The surface that the binder covers on the HPt domain-containing protein from Spiribacter is mostly helical. Valines, a leucine and a phenylalanine form a nonpolar patch, accompanied by serines, a glutamine and a glutamate in a neighbouring loop.

The target sequence is: MNADDFDKEAGLACVEGDEALYEAVLTVFHQQITEEFAELPAALRDGRDAPVARQVHTLKGSAGSVGAKRLEAAASAIDRRLKADQWPLEEALIDELDAALRSAAESLRPMI

The starting binder is a nanobody of 124 residues: QVQLQESGGGLVQAGGSLKLSCTASGLTSRVKALGWFRQIARKKREFVASISLSGGSTNYLDSVKGRFIISRDDAKNTLYLQMNSLKPEDTAVYYCAALVFDSFFHIPAAYHYWGQGTQVTVSS

Here is the predicted structure of the unmutated complex.
């Protein structure tokens, strides 16, 4: 697990140090980011709608819960723009989200 | 430690209603959501409904939307599941569970604390 993508100490704190639970939740998180959220960057480029905004907010929460700091920051930056009704989004924000999603998925692959 | 105890199960005819309760003790600020799951015999636990403790938002299994209502009484630390228009396929052991994440609401593996379960049987 890449320390640039994940703060394991922060993630374990969420589960009170329960490593087995943390690993189970990381498996669920990997599935989320490779399936449910895989097309989120493309959807953000296509336009603003309520389901896409909810996905960004959910990803921010999930990433924070497992200590996925880069991905949490990328989702948070977009979440702030959407809540402030700032549209269109900067391409750099969407590009960073896409890169953070890919990097997090690669970091988790050997662990699942 | 968080302790959860379900009650309100029983036998009911199809089309009937039941209201399940789950009393919670020892809830800490780390608990972010409460949920109901069910286990049909010899199958994995299935998500039914959840309620977030921070904003009260709810999630439901598609097949129970419009029939089941999750709610909470903060003063009594009690979670409820109002089950209406019950069908034989709703027959299961129903479990209350507590989640320390503000995400992963529908995933049984993510829930840290579980009750003992209460049987609901819906006859045709």
């Amino acid at each position: 697990m890449n320390a640039d993508d994940f703060d394991k100490e922060a993630g374990l704190a969420c589960v009170e140090g329960d490593e087995a639970l943390y690993e189970a939740v990381l498996t669920v998180f990997h599935q989320q980011i490779t399936e449910e959220f895989a097309e989120l960057p493309a959807a953000l480029r296509d336009g603003r709608d309520a389901p896409v905004a909810r996905q960004v907010h959910t990803l921010k929460g999930s990433a924070g819960s497992v200590g996925a700091k880069r991905l949490e920051a990328a989702a948070s930056a977009i979440d702030r723009r959407l809540k402030a009704d700032q549209w269109p989004l900067e391409e750099a924000l969407i590009d960073e989200l896409d890169a953070a999603l890919r990097s997090a998925a690669e970091s988790l692959r050997p662990m699942i | 430690q968080v302790q959860l105890q379900e009650s309100g199960g029983g036998l009911v005819q199809a089309g009937g209603s039941l209201k399940l309760s789950c009393t919670a003790s020892g809830l800490t600020s780390r608990v972010k959501a409460l949920g109901w799951f069910r286990q049909i015999a010899r199958k994995k636990r299935e998500f039914v409904a959840s309620i977030s403790l921070s904003g009260g938002s709810t999630n439901y299994l598609d097949s129970v939307k419009g029939r089941f209502i999750i709610s909470r009484d903060d003063a009594k630390n009690t979670l409820y599941l109002q089950m209406n228009s019950l069908k034989p396929e709703d027959t299961a052991v129903y479990y209350c569970a507590a989640l320390v994440f503000d995400s992963f609401f529908h995933i049984p593996a993510a829930y840290h604390y579980w009750g003992q379960g209460t049987q609901v049987t819906v006859s045709s």

Both chains are numbered sequentially, without an antibody numbering scheme. The binder meets the target through R30 in CDR1 and through CDR3, which holds every other position changed here. All structures are computed, and each statement about binding is a prediction drawn from a modelled interface, not a measurement. Each design is made from, and compared with, the best one so far, called the template.

The first design makes the change F101Y, at a ring that rests against target V15, V25 and S65. The prediction is a regression from the template. The variant cannot be placed on the target with confidence, so its contacts offer no explanation, though the added hydroxyl may be hard to accommodate beside the valines.

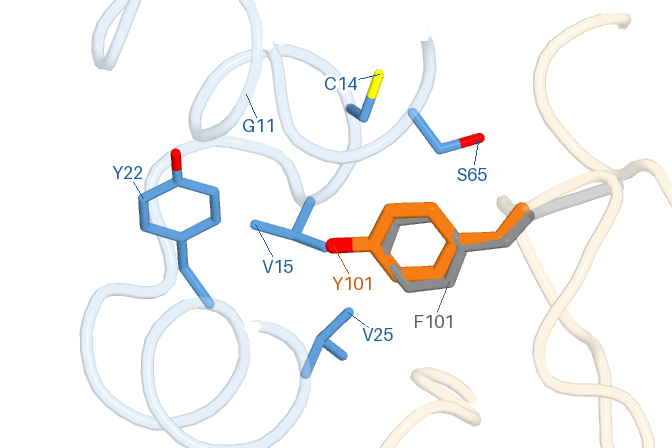
F101Y is shown near target V15, V25 and S65, with the old side chain in gray, the new one in orange and target residues in blue. Only one of the repeated predictions is pictured each time, with dashes for its possible hydrogen bonds; a bond that most other predictions lack is treated as absent in the text.

The next design combines I107A and A110V. Binder I107 lies against target V28, while A110 only grazes target L21 and V25. The pair is likely an improvement. A107 still touches V28, and V110 now settles against V25 and V28, although binder S103 stops packing against target S62. Valine plausibly fills space that alanine leaves empty, but neither change is tested alone, so the credit belongs to the pair. Both enter the template.

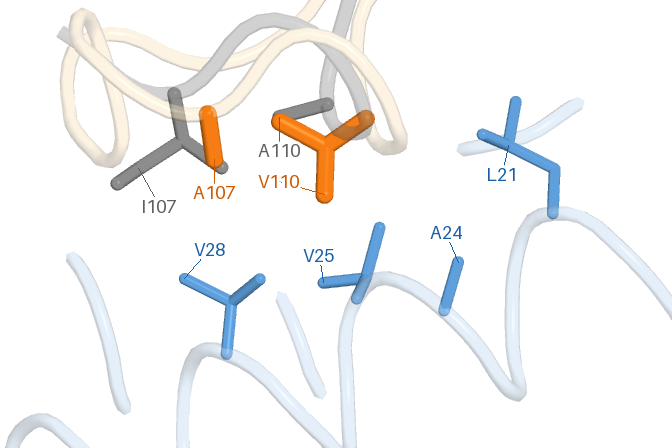
I107A and A110V are shown with target L21, A24, V25 and V28.

H112Q replaces a histidine that leans on target L21. Within the binder, this change increases the predicted affinity for the target. Glutamine leans on the same leucine, so the contacts do not explain the gain; a flexible amide may simply fit here more easily than a ring. Q112 is carried forward.

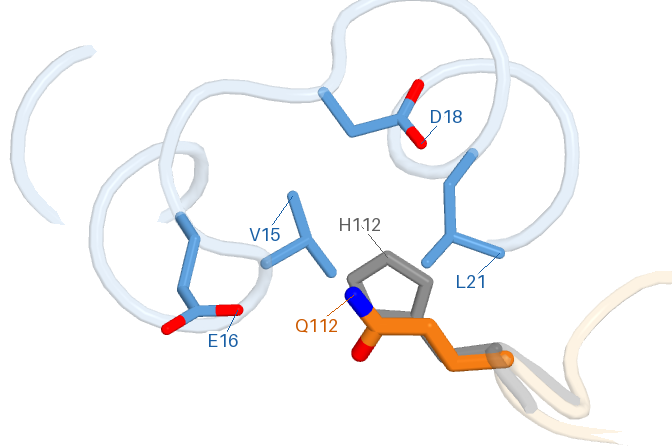
H112Q is shown with target V15, E16, D18 and L21.

F101Q puts an amide in place of the ring that meets target V15, V25 and S65. Bearing this substitution, the binder is expected to bind much less strongly. Q101 only brushes those residues and target C14, and the hydrogen bonds of binder R30 and S103 rearrange. The likely cause is the loss of a broad nonpolar face over the valines.

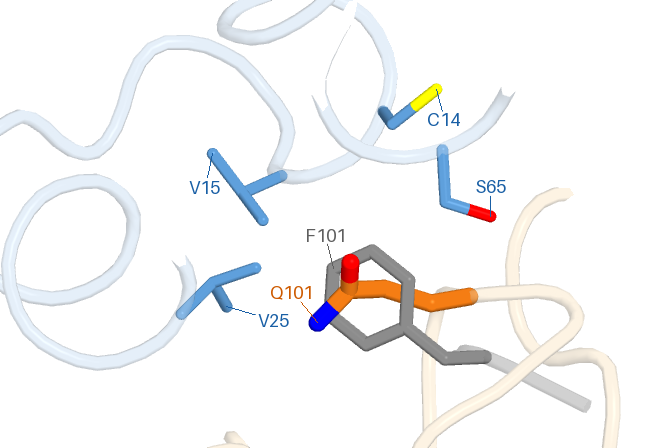
F101Q is shown with target C14, V15, V25 and S65.

S103R lengthens a residue that, in the template, forms hydrogen bonds with target Q32 and S62. The computed result is a step back. Arginine gives up those bonds and lies against target G61. Binder F101 gains contact with target C14, but F104 loses its packing on target Q32. A long, charged side chain seems to overshoot the partners that a short hydroxyl reaches.

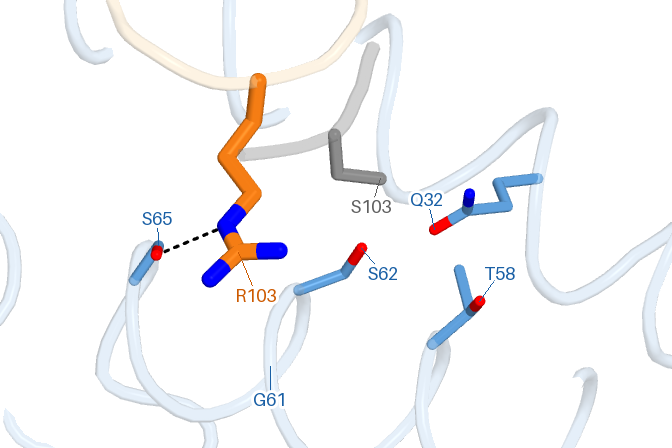
S103R is shown with target Q32, G61 and S62.

Q112N shortens the side chain resting on target L21 by one methylene while keeping its amide. It is likely a setback. Asparagine merely skims target C14, V15 and L21, and binder R30 trades its packing on target E16 for a hydrogen bond to the backbone of target A13. Reach, and not just the amide, appears to matter at position 112.

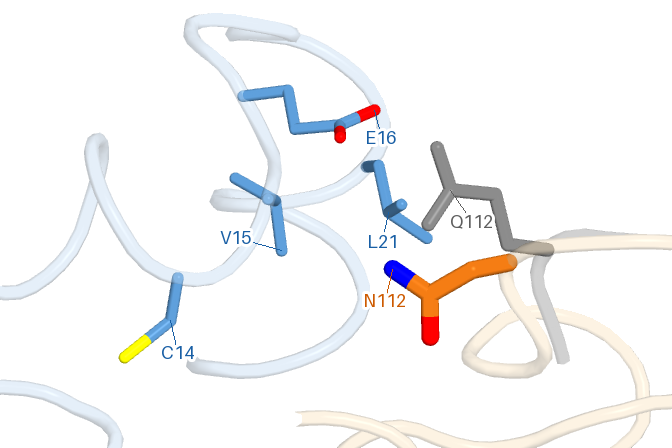
Q112N is shown with target C14, V15, E16 and L21.

F101W enlarges the ring that covers target V15, V25 and S65. The change decreases the binder's modelled affinity. Tryptophan keeps those contacts and adds target C14 and V66, but binder F104 no longer packs against target Q32. The larger ring may displace the neighbouring part of CDR3, a reminder that touching more of a target need not mean fitting it better.

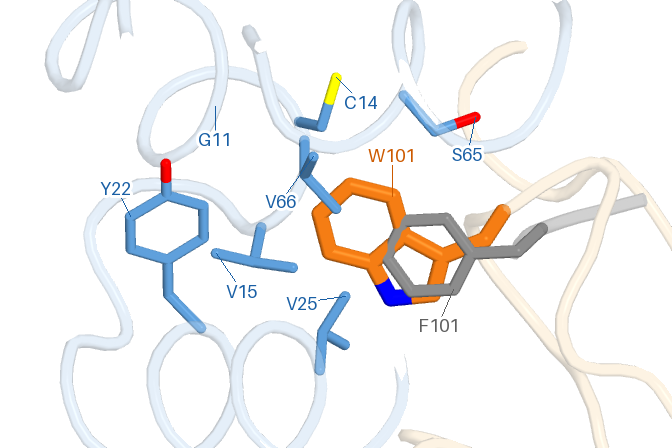
F101W is shown with target C14, V15, V25, S65 and V66.

F104L exchanges aromatic for aliphatic at a residue in contact with target V25, V28, F29, Q32, S62 and V66. With this substitution, the binder is predicted to bind far less strongly. No reliable bound arrangement emerges. Since leucine is also nonpolar, the size and flat shape of phenylalanine are probably what this site requires.

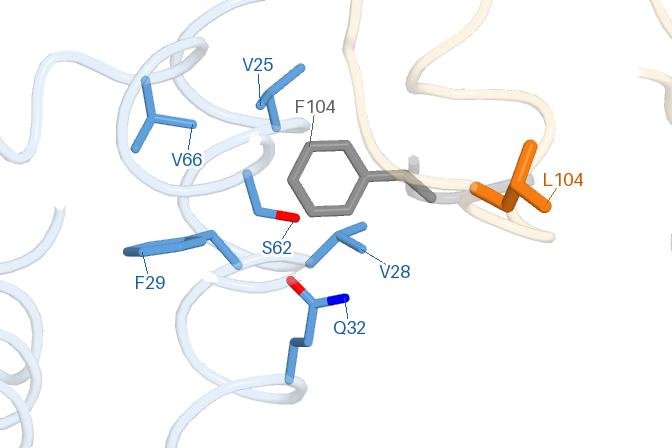
F104L is shown with target V25, V28, F29, Q32, S62 and V66.

R30F and A107F are made together. Binder R30 lies along target E16, forms a salt bridge with it and donates a hydrogen bond to the backbone of target C14; binder A107 touches target V28. The design is a predicted regression from the template. F30 retains only the packing on E16, and F107 finds no partner beyond V28. Lost polar bonds, added bulk or both could be responsible.

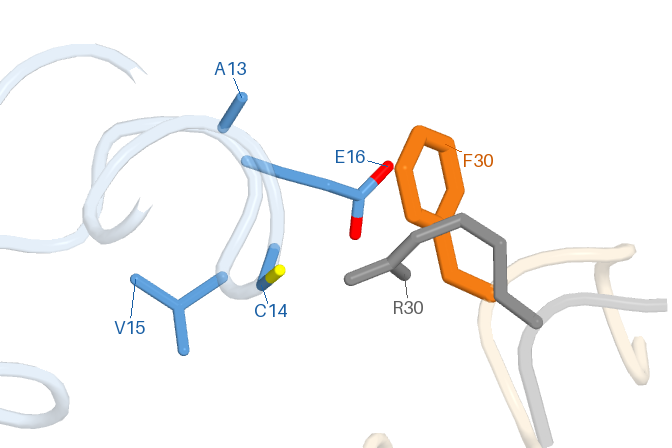
R30F is shown with target A13, C14, V15 and E16.

Another pair joins F104H, at the ring spanning the target helices around F29 and S62, with Y113F, at a tyrosine that makes only glancing contact with target E16 in the template. The combination is likely a major setback. It yields no dependable placement on the target. Given the result for leucine, the smaller, more polar histidine at 104 is the natural suspect, but a contribution from Y113F cannot be excluded.

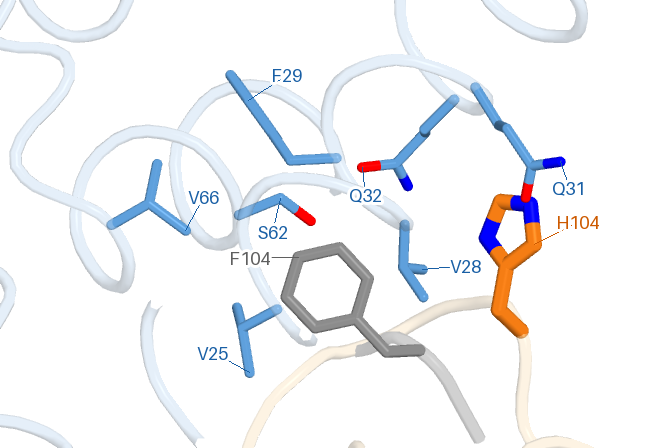
F104H is shown with target V25, V28, F29, Q32, S62 and V66.

A107K introduces a long, positively charged side chain where alanine touches target V28. The change lowers the computed affinity. Lysine still meets V28, but binder F104 loses its packing on target V25. Length or charge beside this nonpolar surface may disturb the seating of the nearby ring.

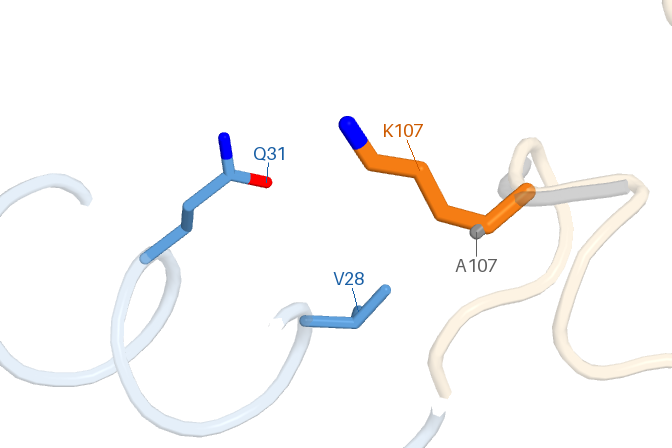
A107K is shown with target V28 and Q31.

V110Y replaces a valine that, in the current template, nestles against target A24, V25 and V28. Carrying tyrosine here, the binder is expected to bind much more weakly. The complex is too uncertain for contacts to be read. A space that suits valine is probably too tight for a phenol ring.

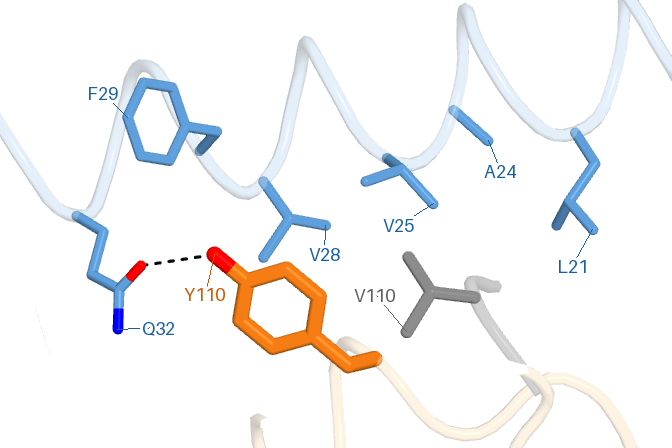
V110Y is shown with target L21, A24, V25 and V28.

V110N keeps roughly the size of that valine but presents an amide to target A24, V25 and V28. The prediction is a large regression from the template. Again there is no trustworthy bound structure. Bulk is an unlikely cause this time; more plausibly, the amide would have to shed water against side chains that offer no hydrogen bonds in return.

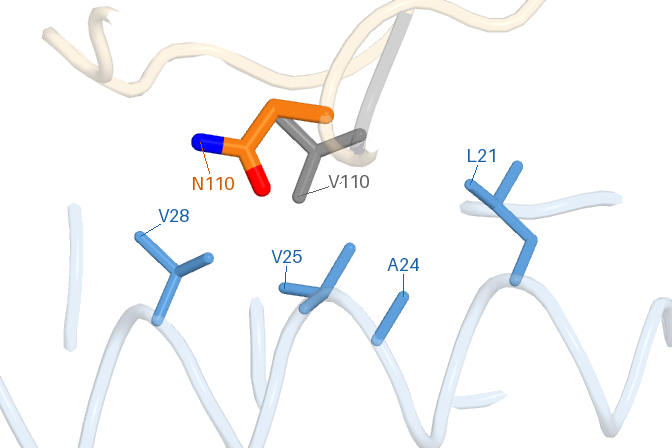
V110N, overlaid on the template's pose, is shown with target L21, A24, V25 and V28.

R30S removes the arginine that pairs with target E16 and bonds to the backbone of target C14. It is likely a wash. Serine makes no lasting contact with the target, which suggests that the arginine's interactions bring little net benefit, as is common for salt bridges exposed to water. Their loss alone thus seems a poor explanation for the earlier result with R30F and A107F. The template keeps R30.

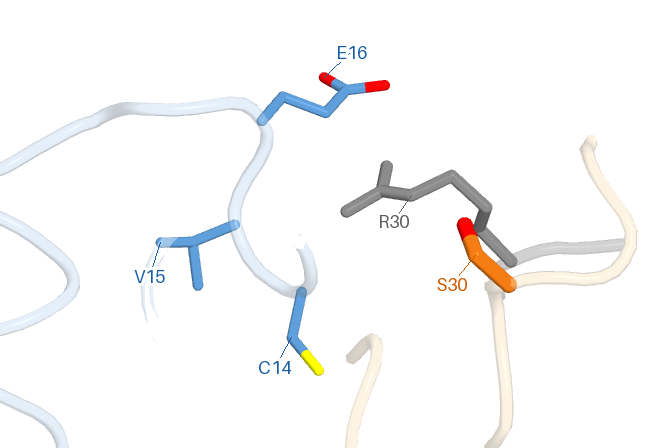
R30S is shown with target C14, V15 and E16.

Q112L places a nonpolar side chain where glutamine meets target L21. The change reduces the binder's predicted affinity. Leucine contacts both L21 and E16 of the target, but binder R30 loses its packing on E16, and binder F104 its packing on target V25. A position between a leucine and a glutamate may be better served by a side chain with a polar tip.

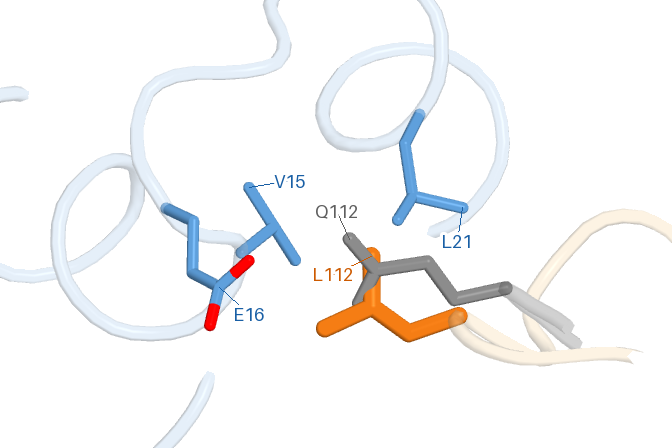
Q112L is shown with target V15, E16 and L21.

S103T adds a methyl group to the serine that hydrogen bonds to target Q32 and S62. Bearing this substitution, the binder is predicted to bind more strongly. Threonine keeps the bond to Q32 and packs against S62 instead of bonding to it. Unlike arginine, it retains a short hydroxyl, and its branch probably gives a snugger fit. T103 joins the template.

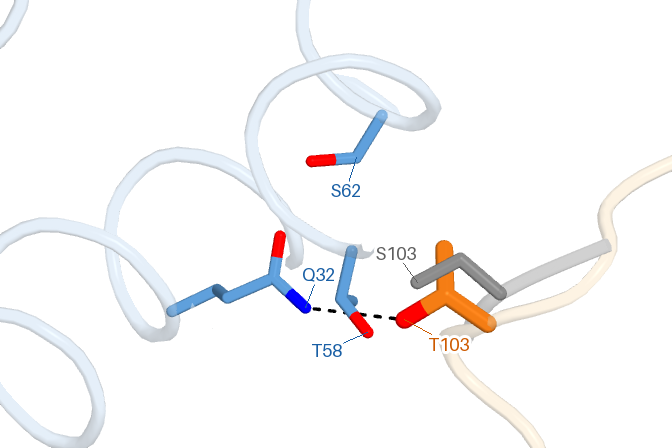
S103T is shown with target Q32, T58 and S62.

The best design overall therefore carries S103T, I107A, A110V and H112Q. It is predicted to be far better than the starting nanobody, and its interface is modelled with moderate confidence.

Its sequence is: QVQLQESGGGLVQAGGSLKLSCTASGLTSRVKALGWFRQIARKKREFVASISLSGGSTNYLDSVKGRFIISRDDAKNTLYLQMNSLKPEDTAVYYCAALVFDTFFHAPAVYQYWGQGTQVTVSS

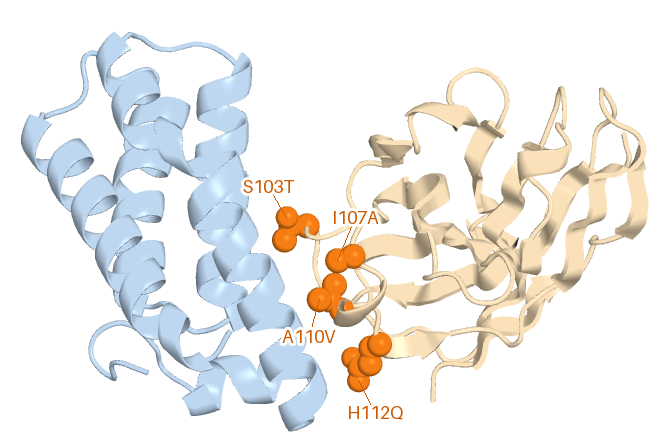
The whole final complex is shown with the target in pale blue, the binder in pale orange and the side chains that differ from the start as orange spheres.

Against this target, the predictions favor a CDR3 whose nonpolar side chains closely match the helical surface. The interface rests on binder F101, over target V15, V25 and S65; binder F104, against target V28, F29, Q32 and S62; and binder V110, against target A24, V25 and V28. Phenylalanine is preferred to every alternative tried at 101 and 104, and position 110 calls for a compact nonpolar residue. Alanine serves at 107, although its benefit is seen only together with V110.

Around this core, the predictions favor neutral polar residues of suitable length. Threonine at 103 bonds to target Q32, and glutamine at 112 reaches target L21 and, in the final model, joins binder Y113 in hydrogen bonding to target E16. The salt bridge from binder R30 appears dispensable. The changes to avoid are enlarging or adding polarity to 101 and 110, shrinking 104, placing long positive side chains at 103 or 107, and making 112 shorter or wholly nonpolar.